# Mutating a nanobody against a MarR family regulator

The target was a MarR family transcriptional regulator from Streptomyces.

Target sequence: MTGSASSQRAALENAVRLYGGYWDTVRGLHTLRDAGHEPQQKHTRRILRGLANDGLLVKVEDRPVRYRAVRTD

Starting nanobody (VHH), numbered sequentially rather than by an antibody scheme: QLQLVESGGGLVQAGGSMRLSCAASGSFSDYGTGWHRQAPGKQRELVAAINDERSNNDDSVKGRFTISRDNTKNTVYLQMNSLKVEDTAVYYCARMDFSPLSFKTYWGQGTQVTVSS

Predicted starting complex, target first:
């Protein structure tokens, strides 16, 4: 286990804010690995869902789940 | 196959300006480009990113750094103004490639930016 849940959440949140665009679990895993984490798929899905609950992502597809980053000005 | 060529780093006095360039060769299905930096003893951090929809900066550099893209040259720039000693780091260009089966990130070799007081 590398990194805490807060650490992985922070890394993915930053990437969502700065890169924008569409997000799914595959992109989330890739992003976290690039940031030096060893993410698990289940945890990555939980982070993305949390970001959506917090208003940073909007779900745009359900099978498979895809999100779109909310624009920030 | 994809190659990234970074340029523009060097030594600058605090308060000064510098522009980094990241030129890509080859093509891929999609891209987003980010500038990351890594200071001695610290983790690599994303400081700015750009794609077809938007450009954004991390709060720590907001107002001082501007990311832009010249599609005719397939080049992304990072204009850095009001530089601080704390901006000293190796800066890496990262380009995203989207394929039907995976995401892949292409990294440059990095360029040193040193800000002296």
């Amino acid at each position: 286990m590398t990194g805490s849940a807060s650490s992985q959440r922070a890394a993915l949140e930053n990437a969502v804010r700065l890169y924008g665009g569409y997000w799914d679990t595959v992109r989330g895993l890739h992003t976290l690995r690039d940031a030096g984490h060893e993410p698990q798929q289940k945890h990555t899905r939980r982070i993305l869902r949390g970001l959506a609950n917090d208003g940073l992502l909007v779900k745009v597809e359900d099978r498979p789940v895809r999100y779109r980053a909310v624009r920030t000005d | 196959q994809l190659q990234l060529v970074e340029s523009g780093g060097g030594l600058v006095q605090a308060g000064g300006s510098m522009r980094l360039s990241c030129a890509a060769s080859g093509s891929f299905s999609d891209y987003g480009t980010g500038w990351h930096r890594q200071a001695p003893g610290k983790q690599r951090e994303l400081v700015a990113a750009i794609n077809d929809e938007r450009s954004n900066n991390d709060d720590s550099v907001k107002g001082r750094f501007t990311i832009s893209r010249d599609n005719t040259k397939n080049t992304v720039y990072l204009q850095m103004n009001s530089l601080k000693v704390e901006d000293t780091a190796v800066y890496y260009c990262a380009r995203m490639d989207f394929s039907p089966l995976s995401f892949k990130t292409y990294w440059g070799q990095g360029t040193q930016v040193t800000v002296s007081s």

All structures and effects on binding were computed with a model, and none was measured.

## Around the target's Tyr19 and His30

Round 1 introduced p.Gly32Pro in CDR1, and this form of the binder was predicted to grip the target more tightly. Glycine had only grazed the target's Tyr19, whereas proline packed against it, probably helped by its nonpolar ring and stiffer backbone. Elsewhere, the binder's Gln43 gained a hydrogen bond to the backbone of target Gly36. Binder Glu53 lost its salt bridge to target Arg68, and binder Arg54 lost its hydrogen bonds to the backbone of target Val16 and Val70. The variant became the template, the best design so far and the basis for further mutation.

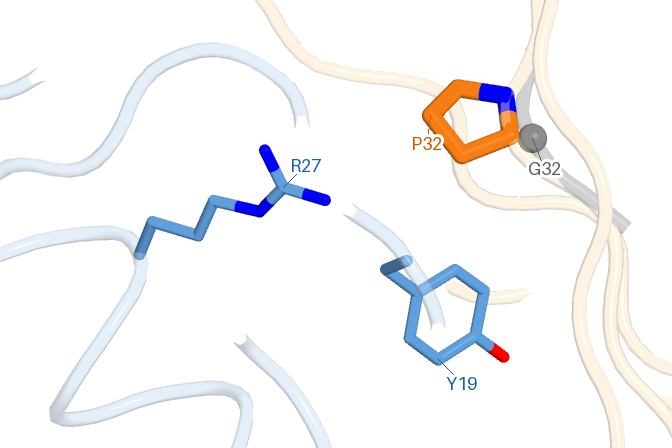
The p.Gly32Pro site with target Tyr19 and Arg27, showing the old side chain in gray, the new one in orange and target residues in blue. In every panel, a dashed line is a polar contact in that particular model; the text counts only contacts that most of the models share.

With p.Met96Tyr in CDR3, the binder of round 2 ranked far below the template in predicted binding. Methionine had rested against target Tyr19, but the variant could not be placed reliably on the target. A rigid aromatic ring may have been too bulky for the space that methionine occupied.

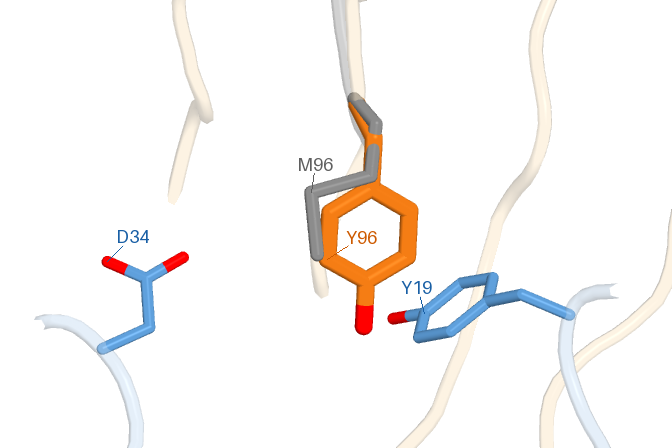
The p.Met96Tyr variant laid onto the earlier design's pose, with target Tyr19 and Asp34.

Round 3 paired p.Ala49Arg with p.Glu53Asp in CDR2, and predicted affinity fell sharply. In the template, Ala49 lay against target Leu18 and Tyr19, while Glu53 formed a salt bridge with target Arg71. No dependable complex emerged for the variant. Arginine might have crowded a nonpolar patch, or the shorter aspartate might have fallen short of its partner, but the round could not separate these effects.

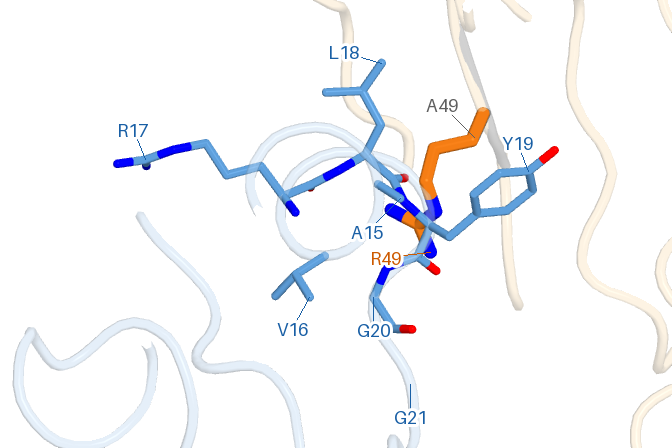
The p.Ala49Arg mutation laid onto the earlier design's pose, with target residues Ala15 through Gly21.

When p.Phe103Val was applied to CDR3 in round 4, binding was predicted to strengthen. Phenylalanine had packed against target Val26, Arg27 and His30. Valine gave up Val26, kept the others and made a hydrogen bond to His30 through its backbone. The smaller side chain may have let the loop settle more comfortably against this helix. The mutation joined the template.

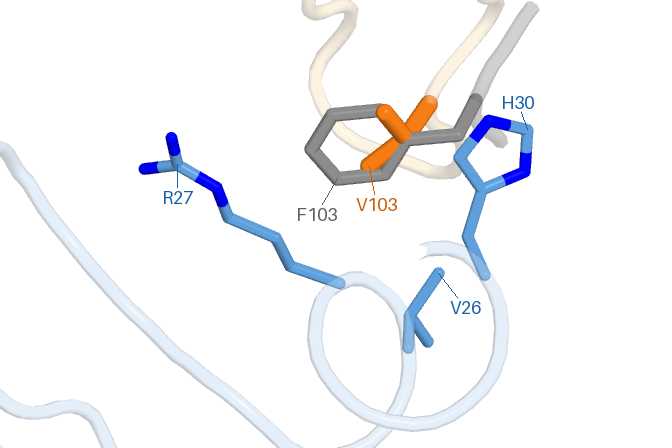
The p.Phe103Val site with target Val26, Arg27 and His30.

In round 5, the p.Pro32Ser variant's modelled grip was looser than the template's. Serine still lay against target Tyr19, but binder Glu53 lost its salt bridge to target Arg71, and binder Val103 lost its packing with target Arg27 and its backbone bond to target His30. These scattered losses suggested that proline helped to set the binder's overall fit, and Pro32 stayed.

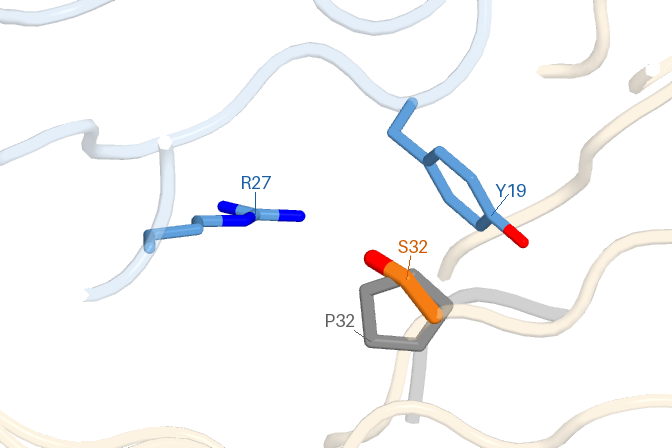
The p.Pro32Ser site with target Tyr19 and Arg27.

Round 6 combined p.Gly34Pro in CDR1 with p.Ser102Glu in CDR3, a form predicted to grip far less tightly. The original residues had only brushed target Tyr19 and Val26, respectively, yet the variant had no convincing bound arrangement. Such light contacts did not explain the loss. Proline might have distorted the backbone, although the added charge could not be excluded.

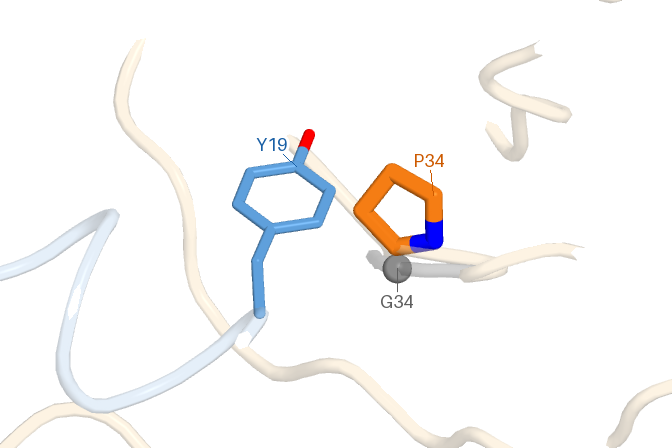
The p.Gly34Pro site beside target Tyr19.

## CDR3 and the surface near the target's Arg27

With p.Phe98Asp and p.Ser102Val, the binder of round 7 ranked below the template in predicted affinity. Phe98 had packed against target Arg27, whereas aspartate only skimmed that residue and target Tyr22. Val102 found no lasting partner, and the backbone bond from binder Val103 to target His30 disappeared. Aspartate formed no salt bridge with the nearby arginine, so losing the ring's broad surface was one plausible cause.

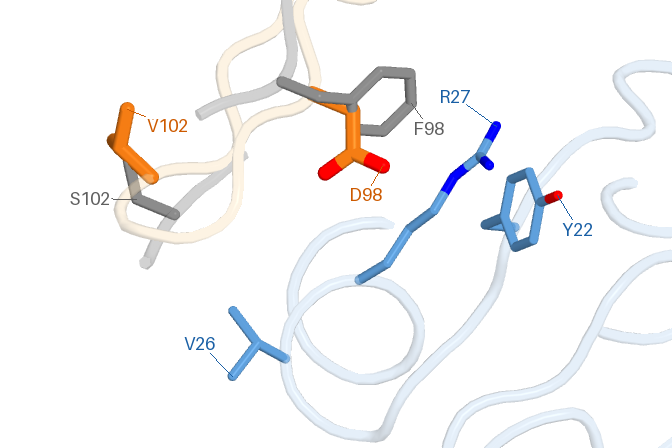
The p.Phe98Asp and p.Ser102Val sites with target Tyr22, Val26 and Arg27.

When the binder carried p.Met96Ile and p.Phe98Tyr in round 8, its computed affinity rose. Isoleucine preserved the packing against target Tyr19. Tyr98 kept target Arg27, extended its packing to target Tyr22 and Asp24, and hydrogen-bonded to Asp24, as a ring with an added hydroxyl can. Binder His36 gained packing against target Tyr19, while binder Val103 gained target Val26 but lost its backbone bond to target His30. Neither mutation could be credited alone, and both entered the template.

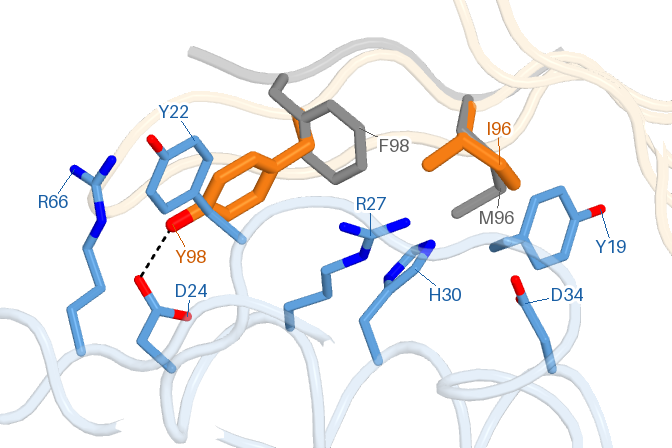
The p.Phe98Tyr and p.Met96Ile sites with target residues including Tyr19, Tyr22, Asp24 and Arg27.

Round 9 applied p.Gly34Ala and p.Ile96Leu, and binding was expected to weaken. Alanine packed against target Tyr19 where glycine had hardly reached, but leucine left that ring and only grazed target Arg27 and His30. Binder His36 also lost its hydrogen bond and packing with Tyr19. Either the added methyl group or the altered branching could have upset the close fit around this tyrosine.

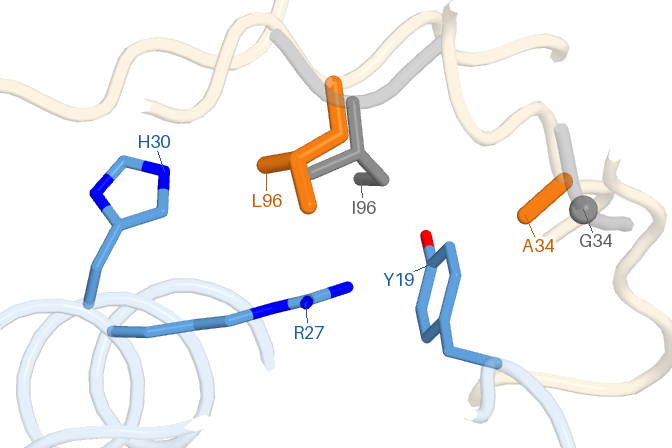
The p.Ile96Leu and p.Gly34Ala sites with target Tyr19, Arg27 and His30.

## The target's Leu18, Tyr19 and their surroundings

In round 10, the p.Asn57Val variant's predicted grip was about the same as before. Both side chains at this CDR2 position made only glancing contact with target Leu18, so a more hydrophobic residue apparently had little to gain. The template kept Asn57.

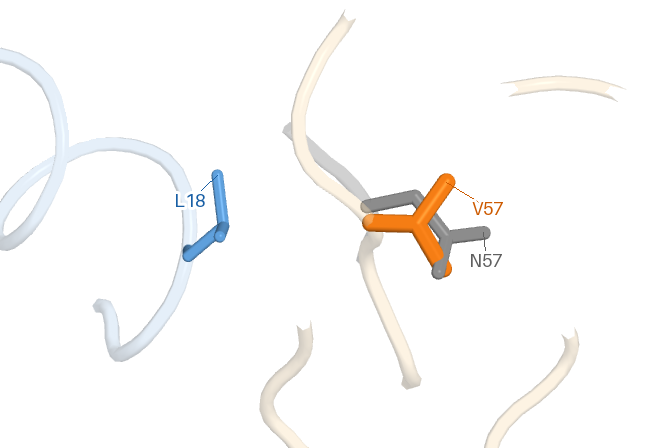
The p.Asn57Val site beside target Leu18.

The p.Asn56Tyr and p.Asn57Tyr form in round 11 was predicted to hold the target far less tightly. Binder Asn56 had packed against target Leu18 and hydrogen-bonded to its backbone, a job suited to a short amide. The variant's placement was too uncertain to read contacts from. Losing that amide or crowding the loop with large rings could each have been responsible.

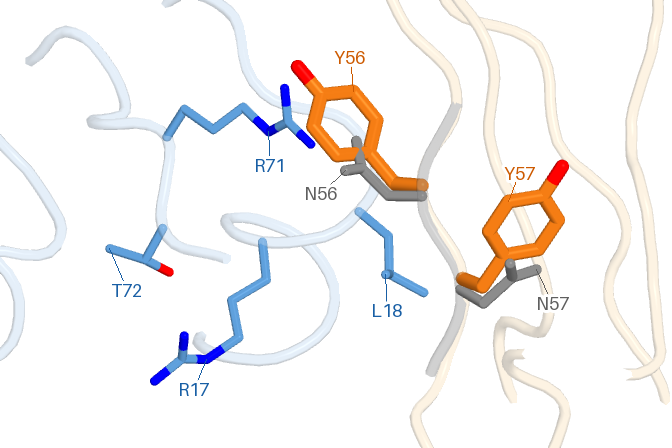
The p.Asn56Tyr and p.Asn57Tyr sites with target Arg17, Leu18, Arg71 and Thr72.

With p.Pro32Trp in round 12, the binder ranked far below the template in modelled binding. Tryptophan packed against target Tyr19 and even added a hydrogen bond to its backbone. However, binder Asn51 lost its own bond to that backbone, binder His36 lost its packing against Tyr19, and binder Leu46 came away from target Ala15. The large ring seemed to make its contacts at the expense of others.

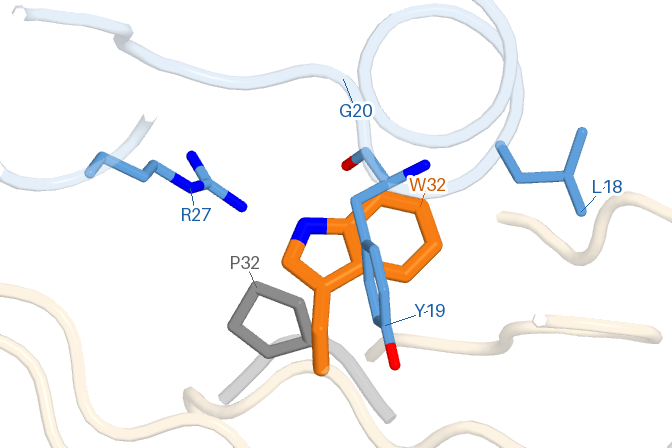
The p.Pro32Trp site with target Leu18, Tyr19, Gly20 and Arg27.

Round 13 placed p.Arg54Tyr in CDR2, and predicted affinity held roughly steady. Arginine had sat close to the like charge of target Arg71. Tyrosine packed against that residue instead, but binder Asn56 lost its hydrogen bond to the backbone of target Leu18. The gain and loss may have cancelled, and the template kept Arg54.

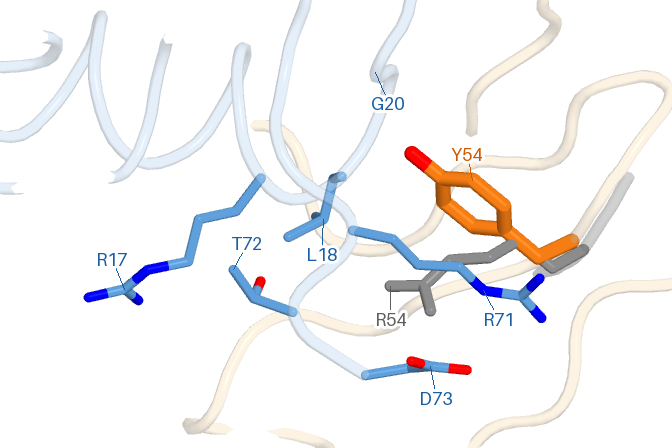
The p.Arg54Tyr site with target residues including Arg17, Leu18, Arg71 and Thr72.

When p.Thr33Asp in CDR1 and p.Ala94Leu in CDR3 were applied in round 14, binding was predicted to weaken greatly. Both original residues had touched target Tyr19 only lightly, and the variant yielded no trustworthy complex. The contacts left the cause open, though extra charge or bulk near that ring may have been hard to accommodate.

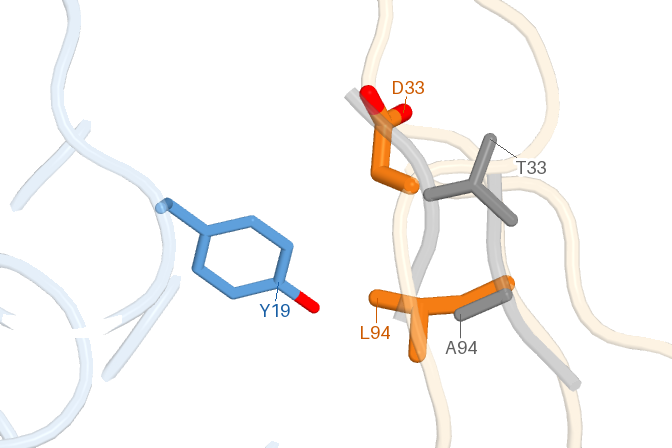
The p.Thr33Asp and p.Ala94Leu sites with target Tyr19.

## Along the target's helices and adjoining loops

In round 15, the variant with p.Ile96Trp and p.Thr105Lys had a far looser predicted grip. In the template, Ile96 packed against target Tyr19, and Thr105 hydrogen-bonded to target His30 and Asp34. No reliable binding geometry remained. Although lysine could in principle pair with Asp34, its length may have spoiled the close polar fit, and tryptophan may have been too large.

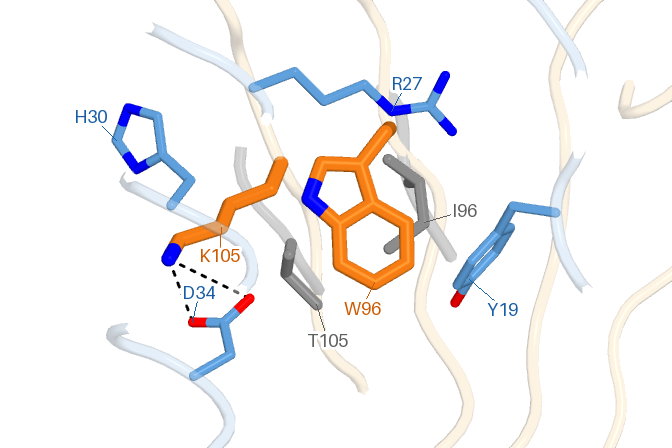
The p.Ile96Trp and p.Thr105Lys sites with target Tyr19, Arg27, His30 and Asp34.

The p.Ala49Lys form in round 16 was computed to grip far less tightly. Alanine had fitted against target Leu18 and Tyr19, and with lysine the binder could not be positioned with confidence. This single mutation echoed the arginine of round 3, supporting the inference that this nonpolar spot had no room for a long, charged side chain.

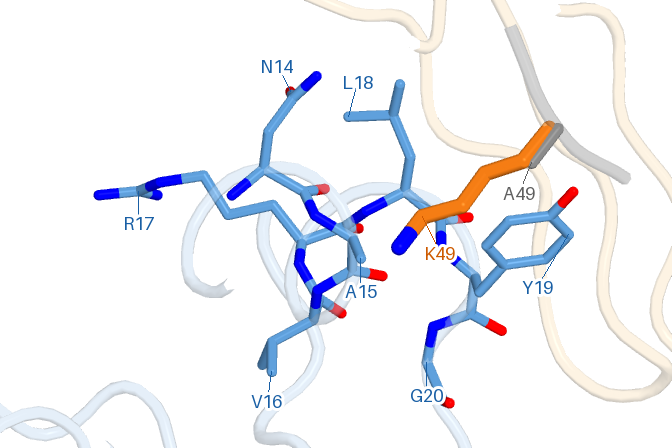
The p.Ala49Lys variant laid onto the earlier design's pose, with target residues Asn14 through Gly20.

With p.Asp58Asn and p.Ile96Trp, the binder of round 17 fell far below the template in expected affinity. Asn58 kept the hydrogen bond that aspartate had made to target Asn14. Trp96 packed against target Tyr19 and reached target Arg27 and Thr31, but binder His36 lost its packing against Tyr19. Tryptophan was the likelier cause, since every variant with an aromatic residue at binder position 96 fared poorly, though it was never tested alone.

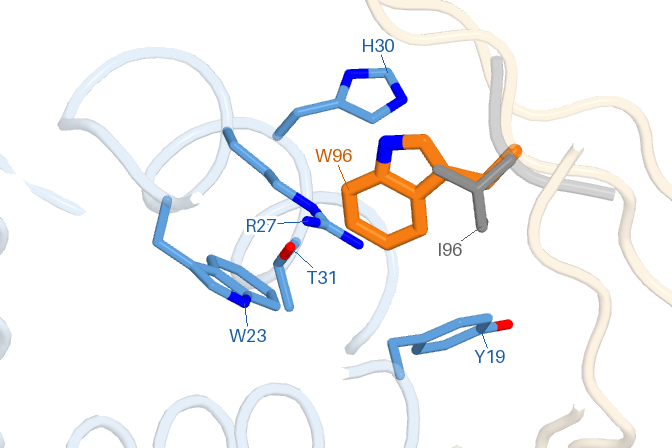
The p.Ile96Trp site with target Tyr19, Trp23, Arg27, His30 and Thr31.

Round 18 gave the binder p.Asn57Ala and p.Leu101Phe, and its predicted affinity rose. Alanine, like asparagine, scarcely met target Leu18. In CDR3, Leu101 had only brushed target Asp24 and Val26, whereas phenylalanine packed against both and against target Pro64 and Arg66, with its backbone hydrogen-bonding to Asp24. Target Arg66 also gained a hydrogen bond from binder Tyr98 and packing from binder Pro100. The broader footprint pointed to the phenylalanine ring, although its effect was not isolated. Both mutations were kept.

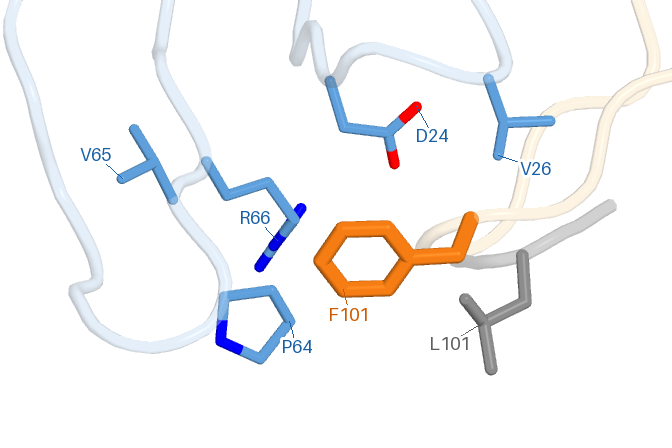
The p.Leu101Phe site with target Asp24, Val26, Pro64, Val65 and Arg66.

## The whole interface

The design from round 18 was the best overall, with predicted binding far better than at the start and a confidently modelled interface. It carried p.Gly32Pro, p.Asn57Ala, p.Met96Ile, p.Phe98Tyr, p.Leu101Phe and p.Phe103Val.

Final sequence: QLQLVESGGGLVQAGGSMRLSCAASGSFSDYPTGWHRQAPGKQRELVAAINDERSNADDSVKGRFTISRDNTKNTVYLQMNSLKVEDTAVYYCARIDYSPFSVKTYWGQGTQVTVSS

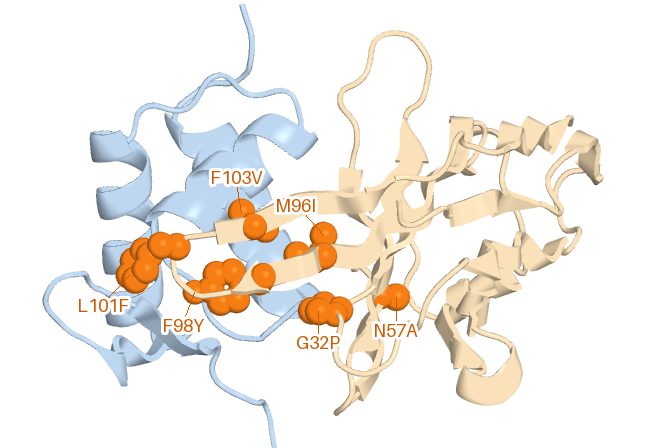
The final complex, with the target in pale blue, the binder in pale orange and side chains that differ from the start as orange spheres.

The predictions favored a snug fit around the target's Leu18 and Tyr19. On the binder, this meant rigid Pro32, small Ala49 and aliphatic Leu46 and Ile96, with hydrogen bonds from His36, Asn51 and Asn56. Farther along CDR3, they favored aromatic Tyr98 and Phe101 against the target loops bearing Asp24 and Arg66. Compact Val103, hydrogen-bonding Thr105 and framework Trp107 lined the target helix containing His30 and Asp34, while the binder's acidic Glu53 paired with target Arg71.

Binder positions 54 and 57 tolerated some change. The predictions argued against long cationic residues at binder position 49, aromatic residues at 96, and serine or tryptophan at 32. Paired mutations also cautioned, less conclusively, against aspartate at 98 and against disturbing the binder's Thr33, Gly34, Asn56, Ala94 or Thr105. Overall, they favored keeping side chains compact around the target's Tyr19 and placing rings where CDR3 met the target's loops.